# Designing a nanobody against a mycobacterial DUF732 protein

The surface this nanobody covers is formed by helices and their adjoining loops on a DUF732 domain-containing protein from Mycobacteriaceae.

Target sequence: MFSRLTTASAIVAAALGSTLALSTGTATASPAQDEQFANILTQLDIPHESPEQAATLGNHICRLLAENGAAGPNPVPVVRGVVTTLTNGGLEKGQAVQVMRASAAIYCPQFGSVMGR

Starting nanobody: QVQLVESGGGLVQAGGSLRLSCAASGFTLNGLVVAWYRQAPGKEREWVAAIITAINSTKYADSVKGRFTISRDNAKNTVYLQMNSLKPEDTAVYYCYVDDYDDYWGQGTQVTVSA

Numbering runs sequentially along each chain, not by an antibody scheme. Every structure and outcome here is a computer prediction, unconfirmed by experiment. Each design makes replacements in the template, the best nanobody so far, and is compared with it.

## Design 1

Q: The binder's Asn56 (CDR2) has no stable contact, and Tyr101 (CDR3) rests against target Asn68. What do Asn56Asp and Tyr101Phe do?

A: The design ranks far higher and becomes the template. Phe101 nestles among target Leu64, Asn68, Val78, Gly81 and Val82, a mostly nonpolar patch that probably suits a ring without a hydroxyl. Asp56 forms a backbone hydrogen bond with target Pro47, despite lying near the like-charged Glu49. Either replacement could contribute.

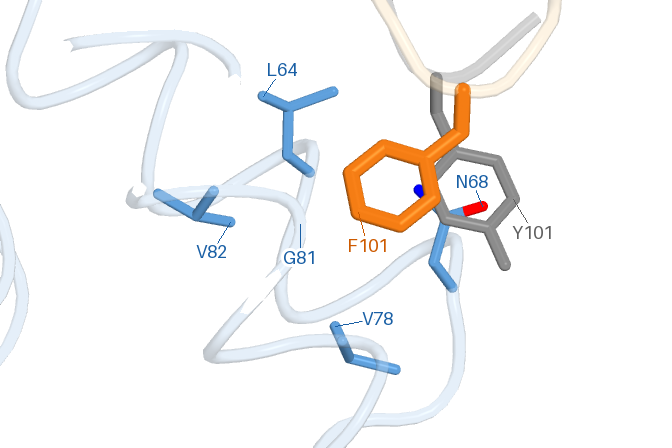
Tyr101Phe near target Leu64, Asn68, Val78 and Val82, with the old side chain gray, the new one orange and target residues blue. The close-ups each come from a single predicted structure, whose polar contacts are dashed; a bond that most other predictions lack is treated as absent in the text.

## Design 2

Q: Asn30 (CDR1) hydrogen-bonds to target Thr56, while in CDR2 Ile51 grazes target Gly89 and Ala54 meets Leu57. How do Asn30Leu, Ile51Asn and Ala54Tyr fare?

A: They are predicted to be very damaging. The binder docks differently, with Leu30 on target Gln53, Asn51 out of contact and Tyr54 against the loops around Pro47 and Gly89. Tyrosine may be too bulky for the original site.

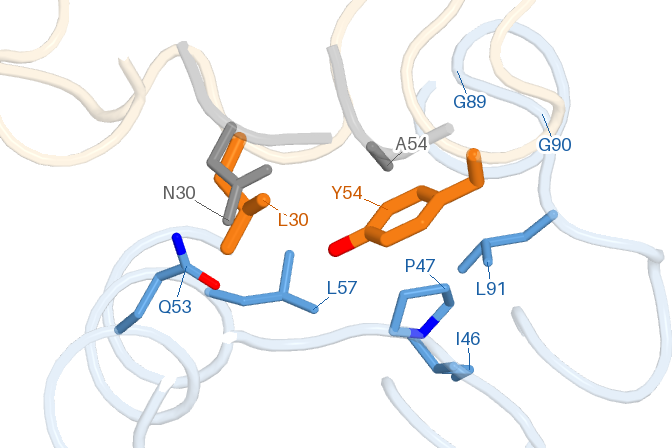
Ala54Tyr and Asn30Leu with target Pro47, Gln53, Leu57 and Gly89.

## Design 3

Q: In CDR2, Ala50 skims target Asn88 and Gly89, and Ile55 contacts Ile46, His48, Ala54 and Leu57. What follows from Ala50Arg and Ile55Val?

A: The pair badly underperforms in silico. No reliable binding arrangement emerges, so crowding by arginine and valine's shorter reach are only possible causes.

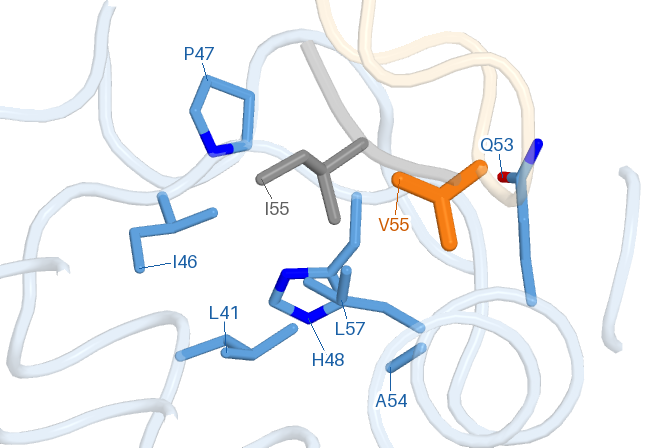
Ile55Val with target Ile46, His48, Ala54 and Leu57.

## Design 4

Q: Ser57 (CDR2) hydrogen-bonds to the backbone of target Gly89, and Phe101 occupies the Val78 patch. What about Ser57Thr and Phe101Thr?

A: They are expected to reduce affinity sharply. Thr57 lies against target Gly90 and Leu91, while Thr101 leaves the patch to hydrogen-bond with Glu67. Polar contacts probably compensate poorly for the lost ring.

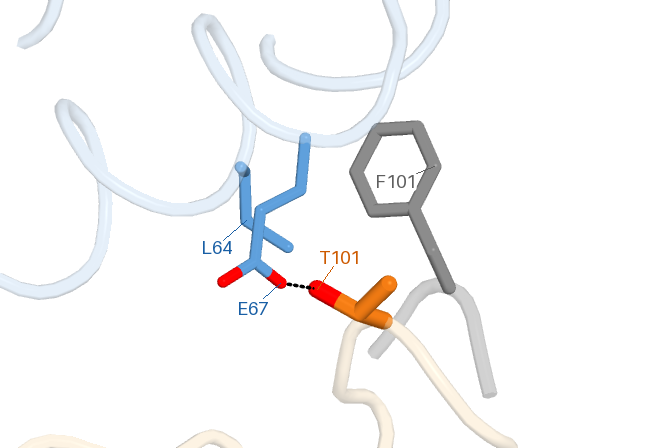
Phe101Thr with target Leu64 and Glu67.

## Design 5

Q: With Asn30 bonded to target Thr56 and Ser57 to Gly89, what do Asn30Asp and Ser57Tyr bring?

A: This design ranks lower. Asp30 has no steady partner, and Tyr57 reaches target Ile46, Pro47 and Leu91. The binder shifts, perhaps to accommodate the ring, and its Leu32 loses target His60.

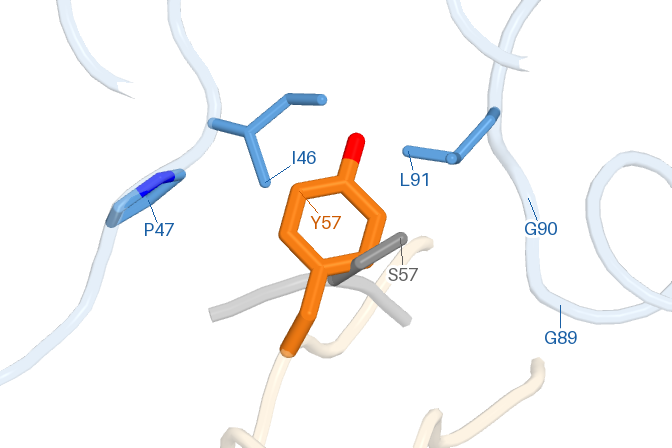
Ser57Tyr with target Ile46, Pro47 and Leu91.

## Design 6

Q: Leu29 (CDR1) has no lasting contact with the target. What does Leu29Asn do?

A: It is predicted to boost binding and joins the template. Asn29 meets target Arg63, and the binder shifts: Leu32 gains target Thr85 and Val33 gains Asn88 and Gly89, while Ile52 and Ile55 lose some contacts. A small, neutral polar residue may let CDR1 settle better.

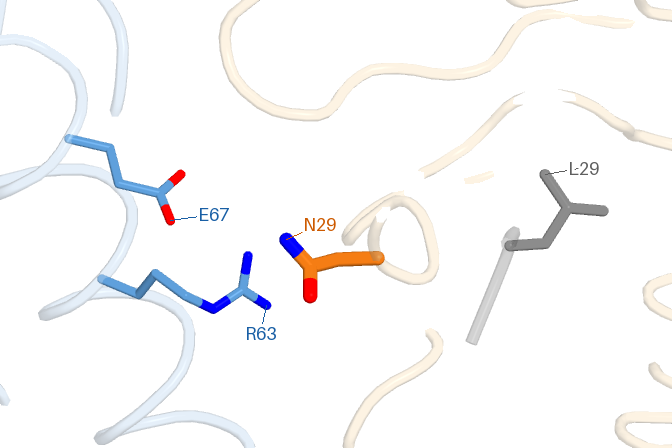
Leu29Asn with target Arg63 and Glu67.

## Design 7

Q: Ile52 (CDR2) contacts target Gly89 and Leu91, Ile55 contacts Gln53 and Leu57, and Asp100 (CDR3) hydrogen-bonds to His60. How do Ile52Phe, Ile55Asn and Asp100Asn compare?

A: They rank far lower, and the docking becomes uncertain. Added bulk, lost nonpolar surface or lost charge could each be responsible.

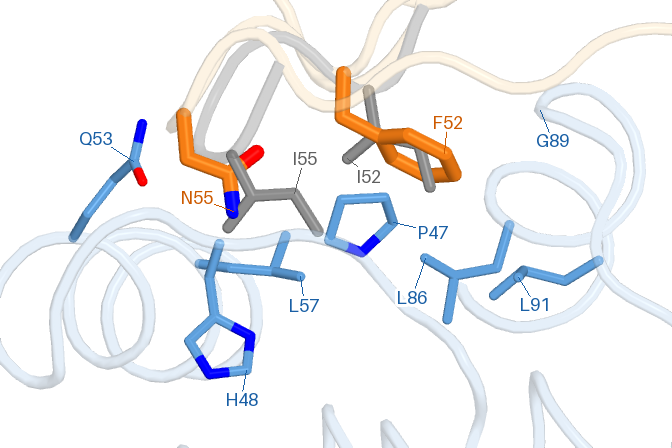
Ile55Asn and Ile52Phe with target Gln53, Leu57, Gly89 and Leu91.

## Design 8

Q: Ala50 lies against target Gly89, and Lys59 (CDR2) against Gly90. What happens with Ala50Asn and Lys59Arg?

A: They are predicted to be tolerated, with no real change, so the template stays. Both hydrogen-bond to the target backbone around Gly89, but framework Trp47 loses its hold on target Asn88 and Gly90. The gains and losses may cancel.

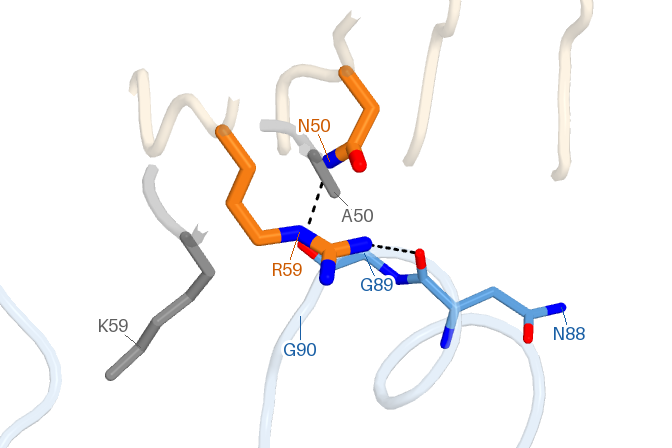
Lys59Arg and Ala50Asn with target Asn88, Gly89 and Gly90.

## Design 9

Q: Asn29 touches target Arg63, and Asp100 bonds to His60. What is the effect of Asn29Trp and Asp100Leu?

A: They are predicted to diminish binding severely, and no dependable complex results. Large nonpolar groups may be ill suited to this polar, basic stretch.

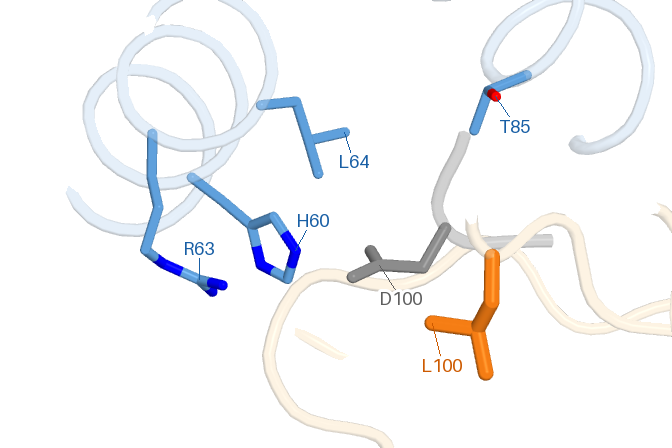
Asp100Leu, laid onto the template's pose, with target His60, Arg63, Leu64 and Thr85.

## Design 10

Q: Ala35 (CDR1) brushes target Asn88, and Phe101 sits in the Val78 patch. How do Ala35Thr and Phe101Met perform?

A: They underperform in silico. Thr35 still only brushes Asn88, and Met101 stays in the patch but lacks the backbone hydrogen bond Phe101 makes to target Thr85. A flexible chain may fit less snugly than a ring.

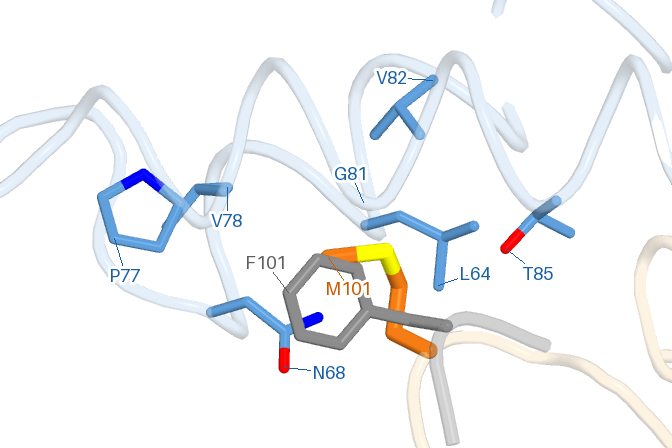
Phe101Met with target Leu64, Val78, Val82 and Thr85.

## Design 11

Q: Val33 (CDR1) contacts target Thr85, Asn88 and Gly89, and Phe101 covers the Val78 patch. What comes of Val33Asn and Phe101His?

A: A large drop in affinity is expected. The binder shifts, Asn33 bonds to the Thr85 backbone, and His101 turns to target Glu67. As with threonine, polarity at 101 seems to disfavor the patch.

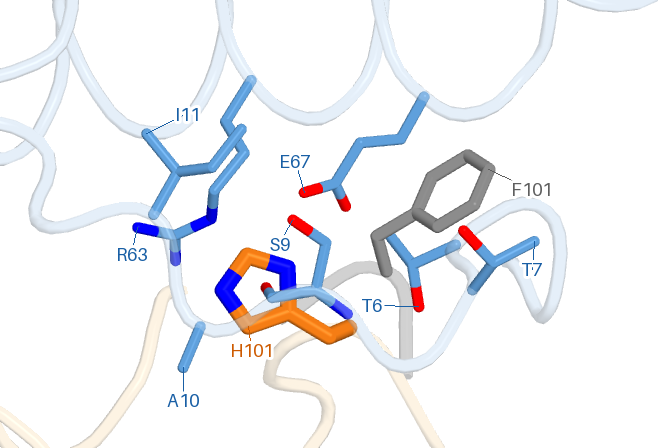
Phe101His with target Arg63 and Glu67.

## Design 12

Q: In CDR1, Gly31 grazes target His60 and Leu32 contacts His60 and Thr85, while Ala50 meets Gly89. What do Gly31Lys, Leu32Gln and Ala50Asn do?

A: The design ranks far lower, with no trustworthy placement on the target. Ala50Asn was tolerated alongside Lys59Arg, so suspicion falls on the added bulk and polarity in CDR1.

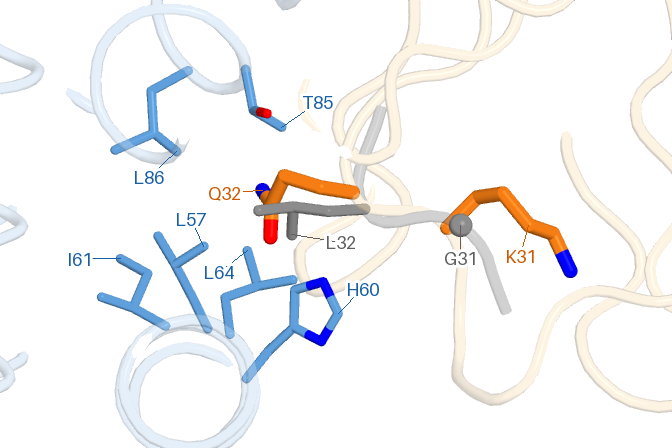
Leu32Gln and Gly31Lys with target His60, Leu64, Thr85 and Leu86.

## Design 13

Q: Ile52 touches target Gly89 and Leu91, and Asp99 (CDR3) hydrogen-bonds to Thr85 and Asn88. How do Ile52Thr and Asp99Glu fare?

A: Together they are predicted to be highly damaging. Thr52 bonds to the Gly89 backbone but loses Leu91, and Glu99 keeps only the Asn88 hydrogen bond. Both sites may depend on side-chain length.

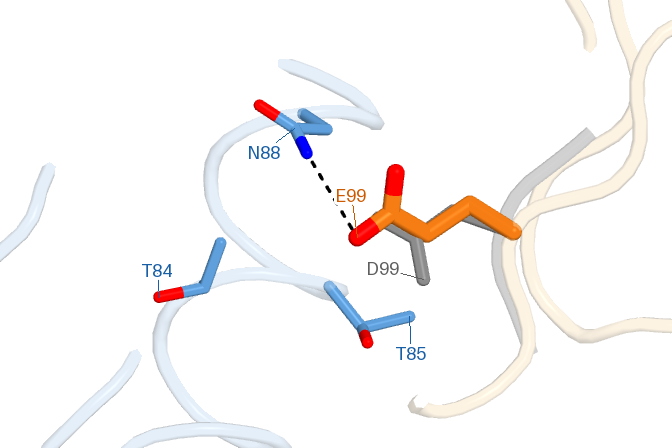
Asp99Glu with target Thr84, Thr85 and Asn88.

## Design 14

Q: Val33 sits against target Thr85, Asn88 and Gly89. What does Val33Gln do by itself?

A: It greatly underperforms in silico. Gln33 loses Thr85, and the binder's Asn29 and Trp47 lose contacts too. This spot appears to favor a compact nonpolar side chain, consistent with the asparagine result.

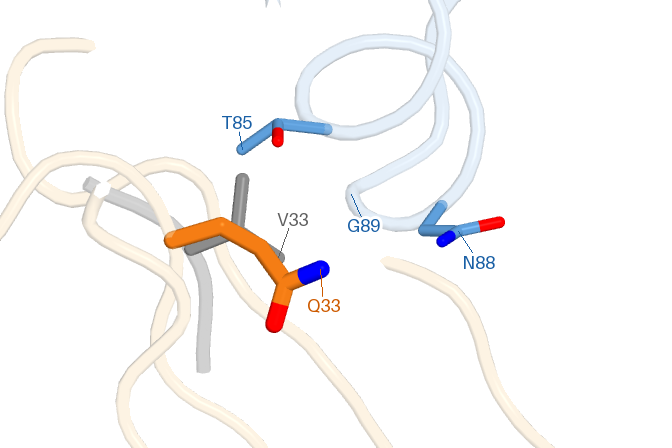
Val33Gln with target Thr85, Asn88 and Gly89.

## Design 15

Q: Asn29 meets target Arg63, and Ile55 meets Gln53 and Leu57. What follows from Asn29Glu and Ile55Ser?

A: Predicted binding is much diminished. Glu29 forms a salt bridge with Arg63, but Ser55 loses Leu57 and only skims the target. The lost nonpolar contact may outweigh the charge pair.

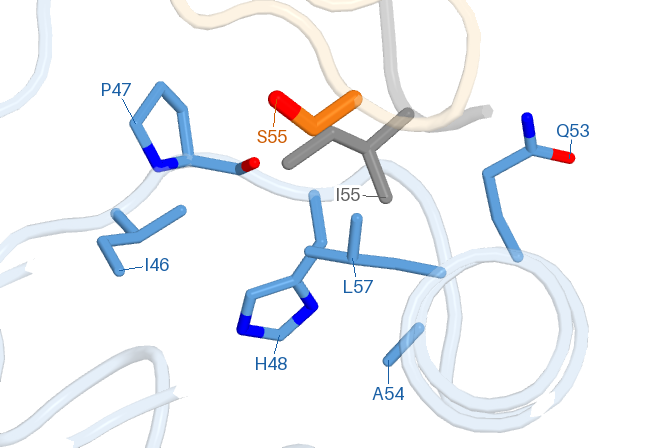
Ile55Ser with target Ile46, Pro47, Gln53 and Leu57.

## Design 16

Q: Ala50 touches target Gly89, Ser57 grazes Pro47, and Asp99 bonds to Thr85 and Asn88. What about Ala50Arg, Ser57Ile and Asp99Ser?

A: The combination ranks lower. Arg50 bonds to the Asn88 backbone and Ile57 leans on Pro47, but Ser99 loses Thr85 and the binder's Trp47 loses its contacts. Arginine may simply take over tryptophan's role.

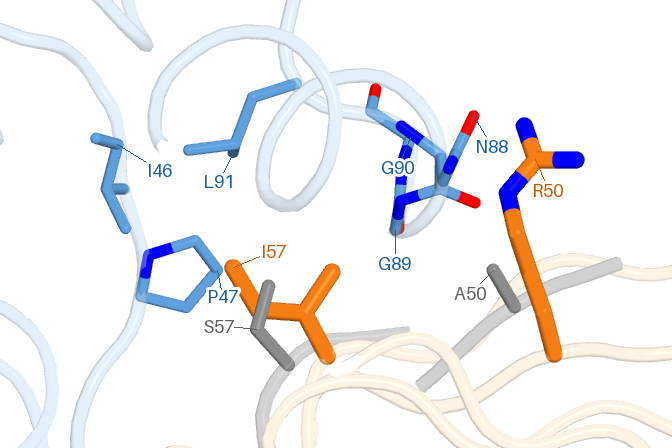
Ala50Arg and Ser57Ile with target Pro47, Asn88, Gly89 and Gly90.

## Design 17

Q: Asn30 now brushes target His60, and Tyr97 (CDR3) rests on and hydrogen-bonds to Asn88. What do Asn30Ala and Tyr97Lys do?

A: They are expected to reduce affinity. Ala30 still brushes His60, whereas Lys97 finds no stable partner. The binder's Val33 and Trp47 also lose Asn88, suggesting that tyrosine supports this cluster.

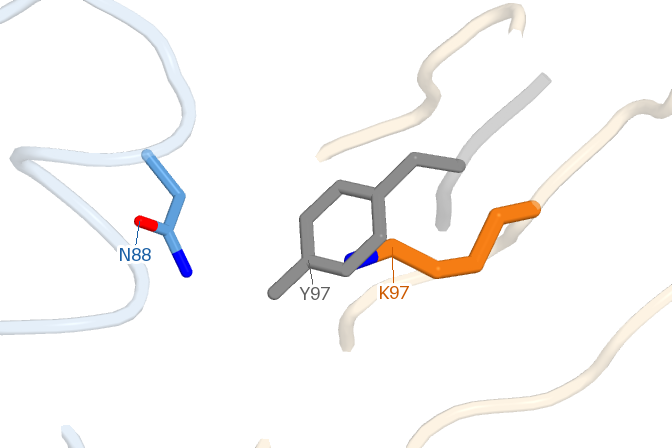
Tyr97Lys with target Asn88.

## Design 18

Q: Gly31 skims target His60, Ser57 skims Pro47, and Asp100 bonds to His60. How do Gly31Met, Ser57Lys and Asp100Val compare?

A: They rank far below the template. Met31 finds no steady contact, Lys57 reaches target Pro47 and Leu91, and Val100 moves to Gly81 and Thr84. Losing the His60 bond may contribute.

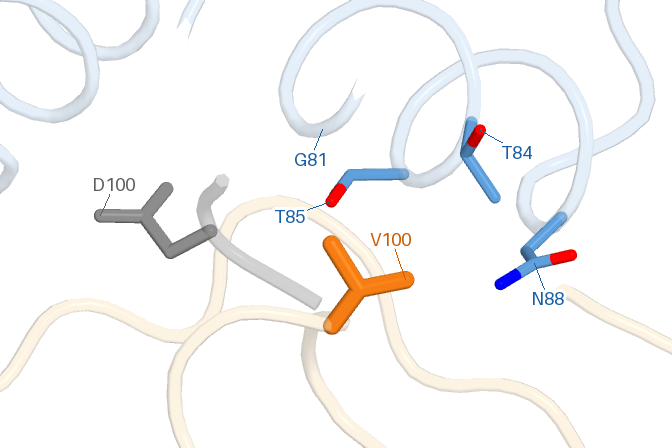
Asp100Val with target Gly81, Thr84 and Thr85.

## Design 19

Q: Asn30 grazes target His60, Ala54 contacts Thr56 and Leu57, and Asp103 (CDR3) has no steady partner. What do Asn30Asp, Ala54Pro and Asp103Glu do?

A: This design outperforms the template in silico and replaces it. Pro54 lies against target Thr56, Leu57 and His60, with a backbone hydrogen bond to Thr56. Asp30 lightly touches target His60 and Arg63, and Glu103 grazes Asn88. Proline may steady CDR2, though its effect is not isolated.

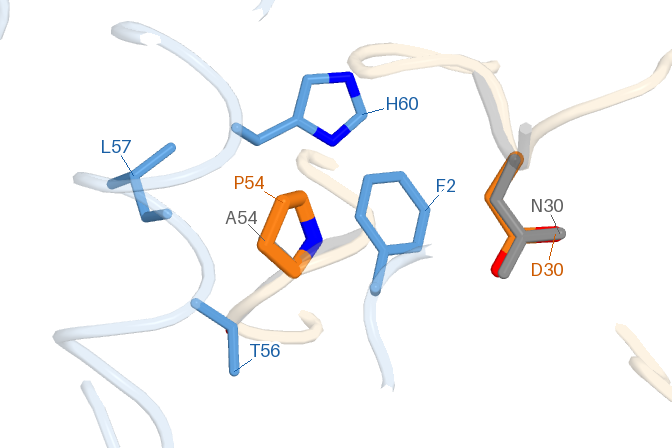
Ala54Pro and Asn30Asp with target Thr56, Leu57 and His60.

## What this target wants

Design 19 is the overall best, ranking far above the start with a confidently predicted interface. It carries Leu29Asn, Asn30Asp, Ala54Pro, Asn56Asp, Tyr101Phe and Asp103Glu.

Final nanobody: QVQLVESGGGLVQAGGSLRLSCAASGFTNDGLVVAWYRQAPGKEREWVAAIITPIDSTKYADSVKGRFTISRDNAKNTVYLQMNSLKPEDTAVYYCYVDDFDEYWGQGTQVTVSA

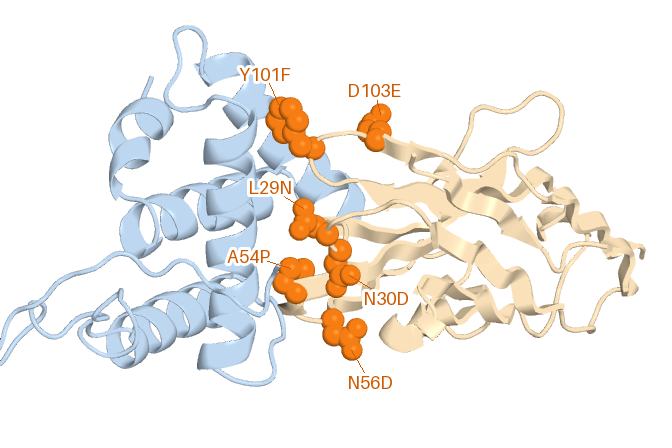
The final complex, with the target pale blue, the binder pale orange and side chains that differ from the start as orange spheres.

The predictions favor nonpolar binder side chains over the helices: Phe101 in the target's Val78 patch, Leu32 near Leu64 and Leu86, compact Val33 against Thr85, and Pro54 and Ile55 on Leu57. Ile52 covers target Leu91.

They favor polar partners elsewhere. The binder's Asp99, Tyr97, Tyr37 and Trp47 hydrogen-bond to target Asn88, Asp100 pairs with His60 and Arg63, and small, neutral Asn29 sits beside Arg63.

They disfavor polar replacements at binder positions 32, 33, 52, 55 and 101, bulk at 31, 54 and 57, and giving up Tyr97 or the aspartates at 99 and 100. Only the replacements at 29 and 33 were tried alone, so the other preferences are less certain. Across these predictions, a new hydrogen bond or salt bridge does not rescue a design that surrenders established nonpolar contacts.